# Substitutions in a minibinder against a CENP-V/GFA domain-containing protein

Target, a CENP-V/GFA domain-containing protein from Gammaproteobacteria: MIKMDFFTGSCLCGNVSITINGPIEHVIHCHCRMCQKSHGSSYASFGLVRKENITIRANDSISSYRSSISVTRSFCRKCGSNIEWNDNSNYNSKYRSFSLGLLDSEFSPSSEEHIFMTEHPLWDKSSD

Starting minibinder, 71 residues: GLPPEFRRDMAGYLRTLSDDELREARTVARERVRRLTRRPDAGTPVGKRRIAHNQAMASLARAEMRRRGLI

Modelled complex:
Amino acid sequence: MIKMDFFTGSCLCGNVSITINGPIEHVIHCHCRMCQKSHGSSYASFGLVRKENITIRANDSISSYRSSISVTRSFCRKCGSNIEWNDNSNYNSKYRSFSLGLLDSEFSPSSEEHIFMTEHPLWDKSSD
Amino acid sequence: GLPPEFRRDMAGYLRTLSDDELREARTVARERVRRLTRRPDAGTPVGKRRIAHNQAMASLARAEMRRRGLI
């Protein structure tokens, strides 16, 4: 099975699009309360890519919300799709974190982790 | 379809693949188009974008195979 390292993605309305030309090196599934609120779900899934490998095209459709001292979350202002999660305190990071649900390409992670599982909501029993 | 700049970047990626990888990429993309086209959401904007990605992958992989003399 070939590992494809070229991906495309888009927000719900299509006004924001992304290309990734390189591997999605790690996946983080964050169950914290802020991710629950921002994504309207039991957890949010993020792909980590090198900064030089992702291109985001927005046609001025992206807005941002600073959810904590160090965290800024961007989303499509037309449809609400989450685009990126940014940790301003880690300004030397070589990675960007994008919302994995944006992908229009199929992707199977080789590296993934779940964080803040103790905050996972009781109303979601889908984890088997 | 897929935006022209996305197609250009995708074609560039495909040129980096070995012959065997290229054959598999085309095969997999064609299978994904068949599967996605049968989904209830295939006609929605989201469904169409997922299909367009794989249609472009299959088409560009075939073009590169022809350029290499593989077909």

The site combined target strands, including F6 to S10, S17 to T19 and R57, with loops carrying I2, M4, D5, C11, L12 and D104 to E106. Binder helix 1 lay against the strands around target F6, T19 and R57. Helix 2 met target I2, M4 and E106, while helix 3 reached target M4, the stretch from F7 to L12, D104 and S105.

All structures and outcomes here were predicted by computation, and none was measured in an assay. Each candidate was made from the best design so far, called the baseline, and compared with it. Substitutions always refer to the binder.

## E5->D/E21->K

The first candidate paired E5->D in helix 1 with E21->K in helix 2, and it ranked lower than the starting design. Binder E5 had formed a salt bridge with target R57, and binder E21 had rested against target I2. With one acid shortened and the other reversed in charge, the binder could not be placed reliably on the target. The effects could not be separated, and neither substitution was kept.

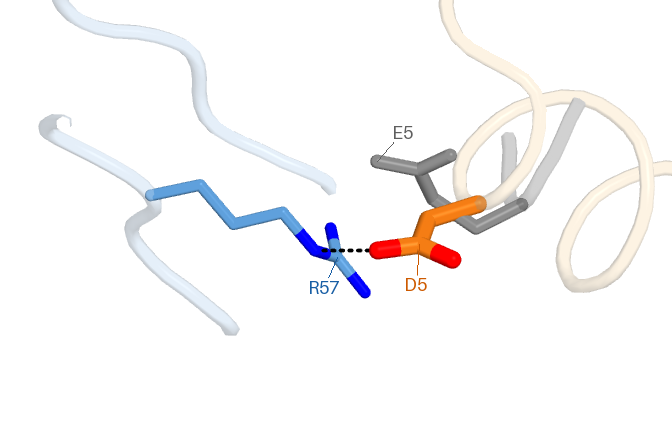
Close-up of E5->D near target R57, with the old side chain in gray, the new one in orange and the target in blue. Throughout, dashed lines are the polar contacts of just the one model drawn; some don't hold up in repeat predictions, and the text doesn't count them.

## D9->E/E21->D

Together, D9->E in helix 1 and E21->D in helix 2 were predicted to boost binding. Binder D9 had touched only target F6. Glutamate, longer by a methylene, kept that contact, reached target T19 with a hydrogen bond and formed a salt bridge with target R57. Meanwhile, the shortened binder D21 only grazed target I2. The added reach at position 9 seemed the likelier source of the gain, although neither change was tested alone. Both entered the baseline.

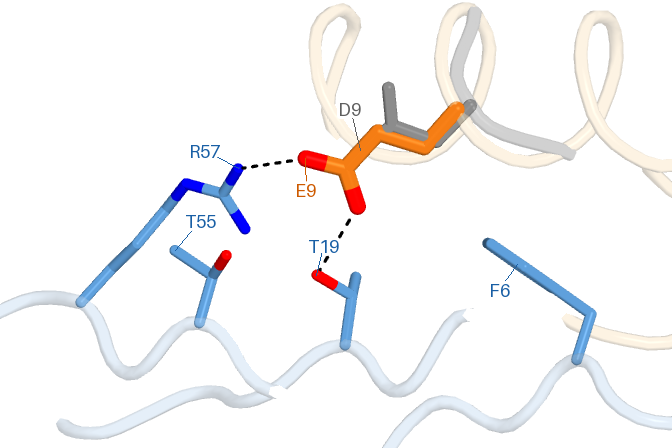
D9->E with target F6, T19, T55 and R57.

## G12->R

With G12->R in helix 1, the candidate came out behind in the prediction. Neither glycine nor arginine made a lasting contact with the target here. Over in helix 3, binder H53 lost its packing against target F7. This might have reflected a small shift of the binder, but the local contacts offered no explanation. Glycine stayed.

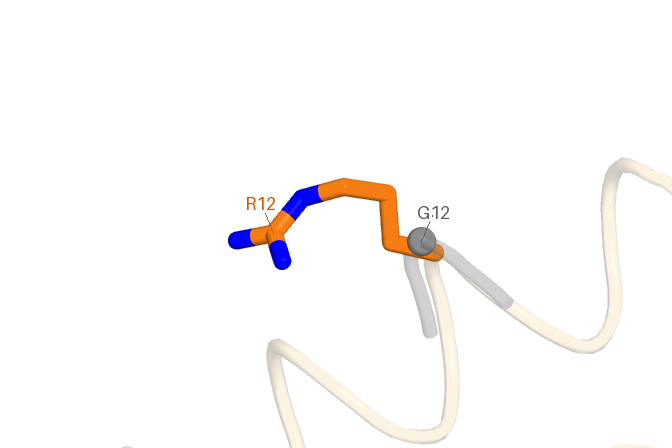
G12->R, with no target residue near enough to be drawn.

## M10->I

The helix 1 substitution M10->I was predicted to be strongly deleterious. Binder M10 had lain against the ring of target F6, whereas the isoleucine variant had no dependable binding arrangement. Both side chains are hydrophobic, but methionine is long and flexible, while isoleucine branches next to the backbone. The contact therefore probably depended on shape and reach as well as hydrophobicity. The baseline kept methionine.

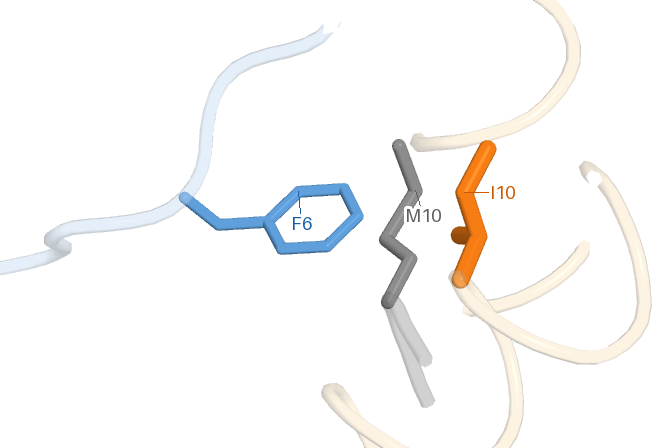
M10->I beside target F6.

## L2->S/E9->W

Combining L2->S in the N-terminal loop with E9->W in helix 1 gave a candidate that ranked far lower. Binder L2 had only brushed target T8, but binder E9 had engaged target F6, T19 and R57. The new complex was too uncertain for its contacts to be read. Tryptophan is bulky and cannot form a salt bridge, which made it the more plausible cause, though serine may have contributed. Both were discarded.

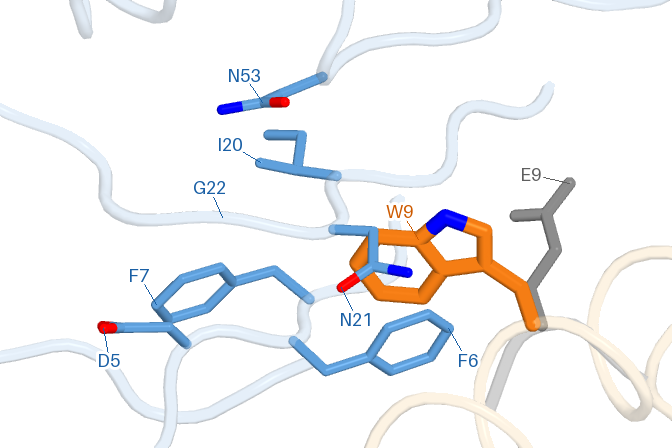
E9->W, with the variant laid onto the earlier design's pose, among target residues including D5, F6, F7 and N21.

## D21->I/R32->N

A double change in helix 2, D21->I/R32->N, was predicted to diminish binding sharply. Binder D21 had been in marginal contact with target I2, while binder R32 had packed against target E106 and paired with its charge. No trustworthy placement emerged for the variant. Short, neutral asparagine could not have reproduced that salt bridge, a possible reason for the decline, but its effect was not isolated. The baseline was unchanged.

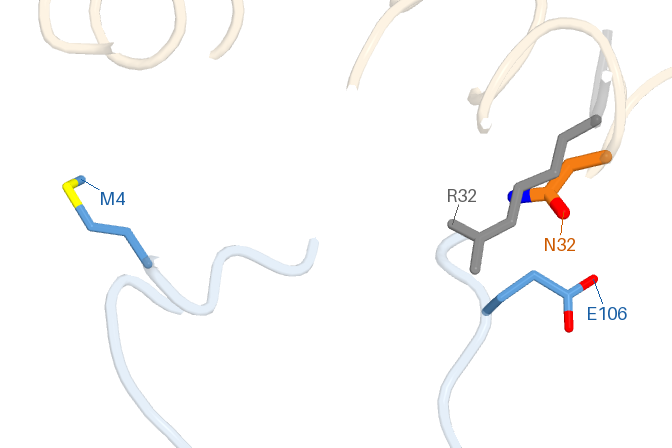
R32->N with target M4 and E106.

## V46->H/R50->N

The candidate carrying V46->H/R50->N in helix 3 came out far behind in the prediction. Binder V46 had skimmed target L12 and D104, and binder R50 had leaned on target D104. After the substitutions, the binder's position was unresolved. Removing a positive charge near an aspartate, adding a larger polar ring beside the target loops, or both could have been responsible. Neither change was carried forward.

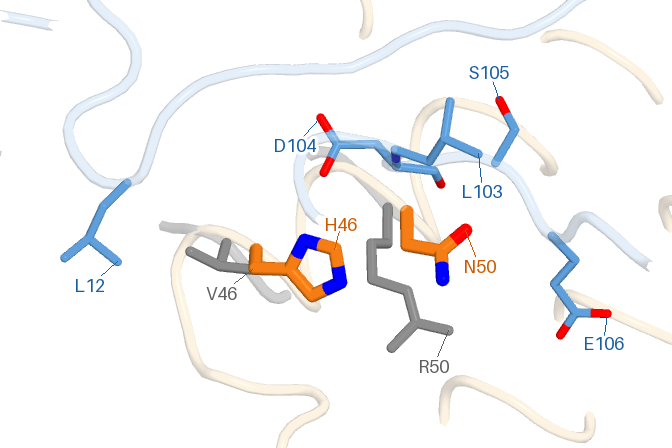
V46->H/R50->N with target L12 and L103 to E106.

## Y13->R/V28->W

Y13->R in helix 1, made with V28->W in helix 2, was predicted to be highly deleterious. Binder Y13 had covered target M4, D5 and F6 and hydrogen-bonded to the backbone of D5. Binder V28 had scarcely reached target I2. The variant yielded no convincing complex, so any reason was an inference: arginine may have been a poor replacement for the aromatic ring, or tryptophan may have crowded the target's N-terminus. The pair was dropped.

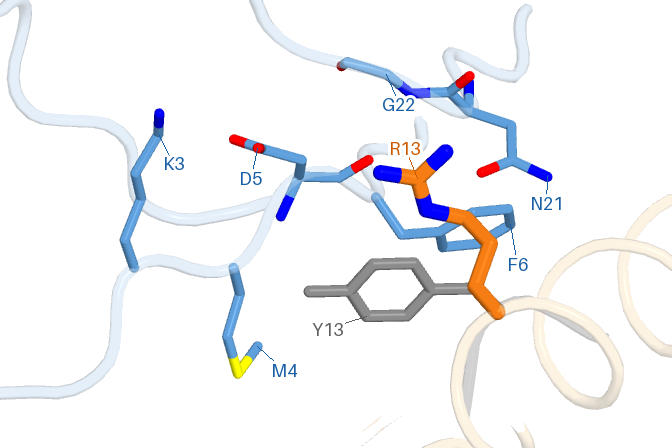
Y13->R, with the variant superimposed on the earlier design's pose, near target K3 to F6, N21 and G22.

## F6->Q

On its own, F6->Q in binder helix 1 was predicted to boost binding greatly. The phenylalanine had spread across target T8, S17, I18, T19 and R57. Glutamine kept the packing against target T8 and formed hydrogen bonds with target T19 and the backbone of target I18.

This strand surface offered hydroxyls and backbone polar groups, which an amide can pair with and a phenyl ring can only cover. The better chemical match apparently outweighed both the reduced packing and the loss of a hydrogen bond between binder H53 and target S105. Q6 joined E9 and D21 in the baseline.

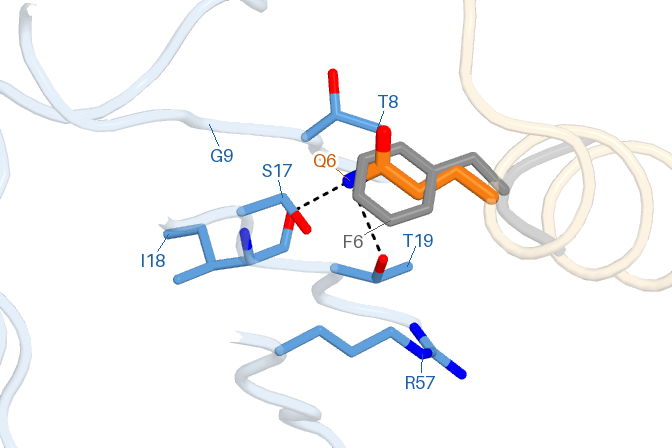
Binder F6->Q with target T8, G9, S17, I18, T19 and R57.

## L2->Y/R32->N

Against the new baseline, L2->Y in the N-terminal loop with R32->N in helix 2 ranked far lower. Tyrosine made only glancing contact with target F6 and T8, much as leucine had with T8. Binder N32 hardly reached target E106, so the salt bridge disappeared, and binder A25 also lost its packing against target M4. Both candidates containing R32->N had now fared badly, which pointed to a need for arginine's length and charge, although each carried another substitution. The baseline stood.

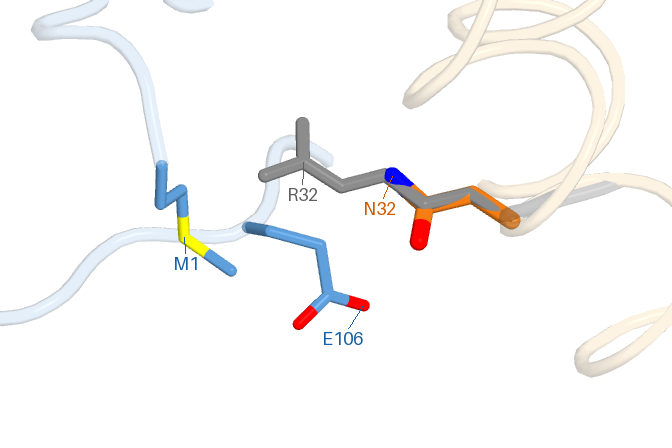
R32->N with target M1 and E106.

## Y13->F

Y13->F in helix 1 was predicted to be neutral. Phenylalanine preserved the packing against target M4, D5 and F6 but, lacking the hydroxyl, gave up the hydrogen bond to the backbone of target D5. This suggested that the ring did most of the work at this position. With nothing gained, tyrosine was retained.

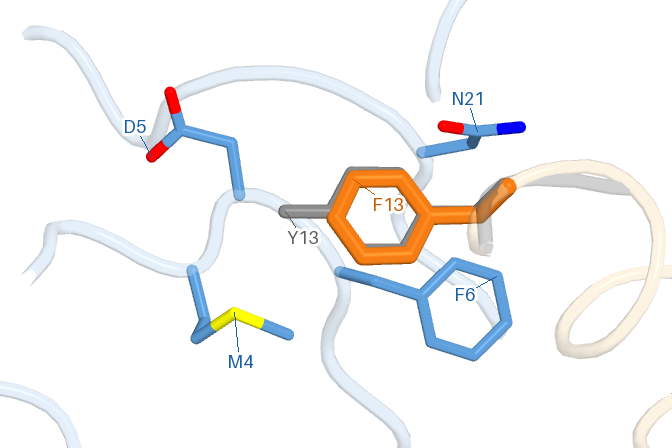
Y13->F with target M4, D5, F6 and N21.

## T27->R

The candidate with T27->R in helix 2 ranked about level with the baseline. Neither side chain held a steady contact with the target, which was consistent with a position that could accept a larger, charged residue without affecting the interface. The substitution was not adopted.

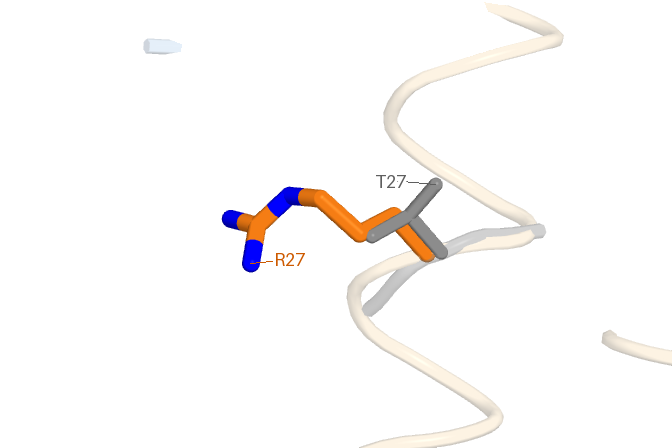
T27->R, with no target residue within drawing distance.

## Q6->N

Shortening the helix 1 amide with Q6->N was predicted to diminish binding. Asparagine touched target T19 and hydrogen-bonded to target R57, but it lacked glutamine's hydrogen bonds to target T19 and the I18 backbone. It also left target T8, against which binder L2 now packed. The same functional group on a shorter side chain seemed unable to reach the same partners, and the new contacts apparently did not compensate. Glutamine remained.

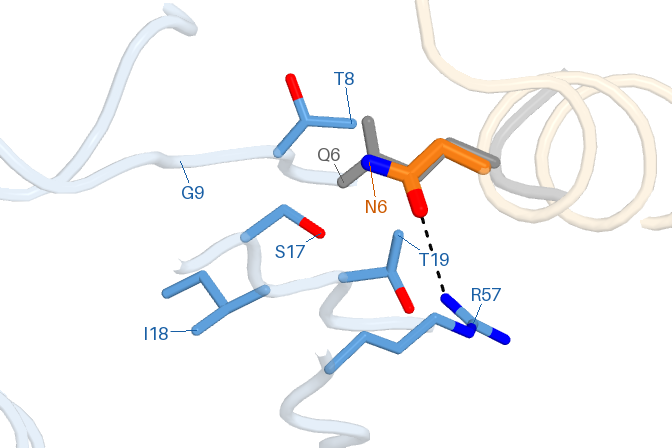
Q6->N with target T8, G9, S17 to T19 and R57.

## E5->D

Tested alone, E5->D in helix 1 came out roughly even in the prediction. Aspartate kept both the packing and the salt bridge with target R57, so either acid appeared to serve. This cast suspicion on E21->K in the first candidate, though the baseline had changed since then and the comparison was indirect. Binder E5 was left in place.

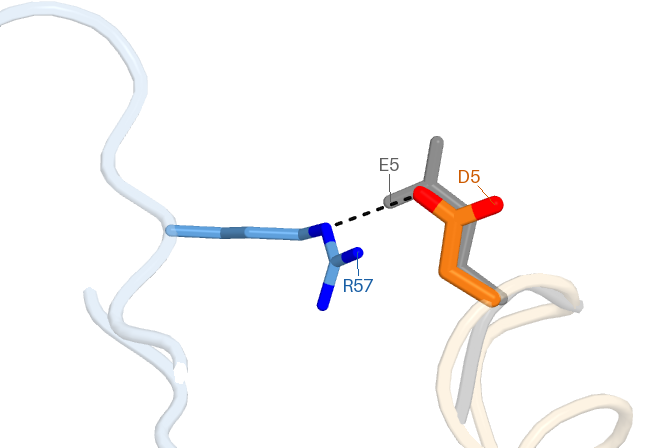
E5->D beside target R57.

## Q6->R

Q6->R in helix 1 ranked far lower than the baseline. Arginine still hydrogen-bonded to target T19, but the bond to the target I18 backbone and the packing against target T8 were gone. Its length may have fitted poorly, and its charge may have been unwelcome near target R57. Taken with phenylalanine and asparagine, it suggested that this position needed a polar group at the reach glutamine provided. The substitution was rejected.

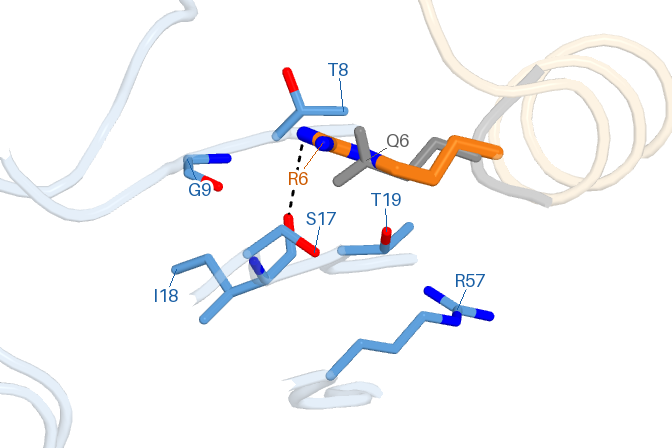
Q6->R among target T8, G9, S17 to T19 and R57.

## R50->N

By itself, R50->N in helix 3 was predicted to be deleterious. Where arginine had packed against target D104, asparagine made only faint contact with target L103 and D104. A long, positive side chain probably suited this acidic loop better. The decline was smaller than for V46->H/R50->N, hinting that histidine had added to that loss, although the baselines differed. Arginine was kept.

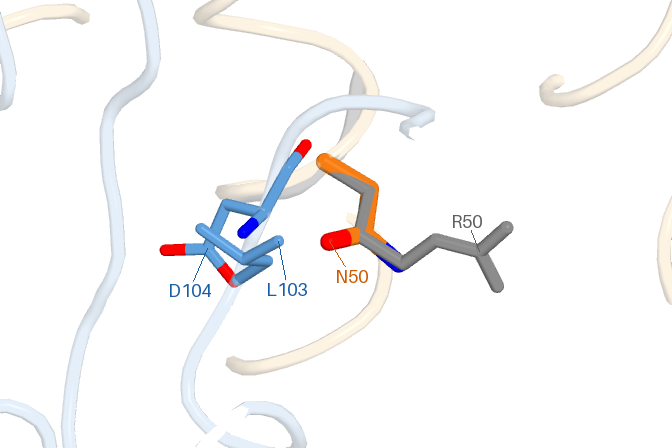
R50->N with target L103 and D104.

## F6->Q/D9->E/E21->D

The best design overall carried F6->Q/D9->E/E21->D. It ranked far higher than the starting design, and its interface was predicted with confidence.

Final sequence: GLPPEQRREMAGYLRTLSDDDLREARTVARERVRRLTRRPDAGTPVGKRRIAHNQAMASLARAEMRRRGLI

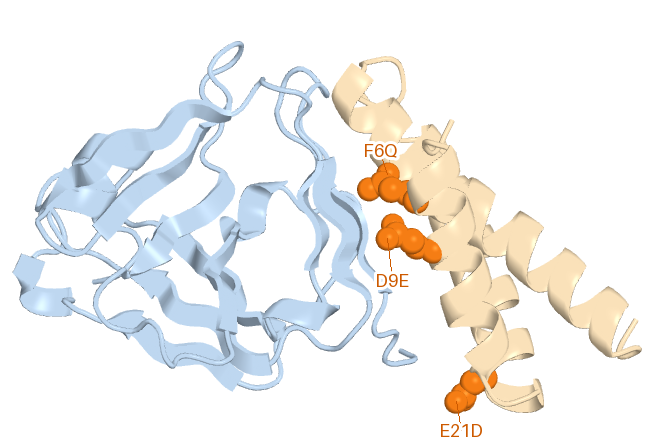
The whole final complex, with the target in pale blue, the binder in pale orange and the side chains that differ from the start as orange spheres.

## What the predictions favored

Along the target strands, the predictions favored polar side chains of suitable length. The clearest case was glutamine at binder position 6, which bonded to target T19 and the I18 backbone and ranked above phenylalanine, asparagine and arginine. Acids suited the neighborhood of target R57. Either acid served at binder position 5, and glutamate at position 9 also reached target T19, though its gain came together with E21->D.

Around target M4 and F6, the preference was for hydrophobic packing, with methionine at binder position 10 and an aromatic ring, tyrosine or phenylalanine, at position 13. At the acidic loop containing target D104 and E106, arginine was favored at binder position 50 and, on the evidence of paired substitutions, at position 32. Binder E24, A25, R35, R49, H53 and M57 completed the modelled interface but were never varied.

The changes to avoid, according to the predictions, were isoleucine at binder position 10, arginine at position 6 or 12, and asparagine in place of the longer side chains at positions 6, 50 and probably 32. Tryptophan at position 9, arginine at 13 and lysine at 21 were also suspect, although each was seen only alongside another substitution.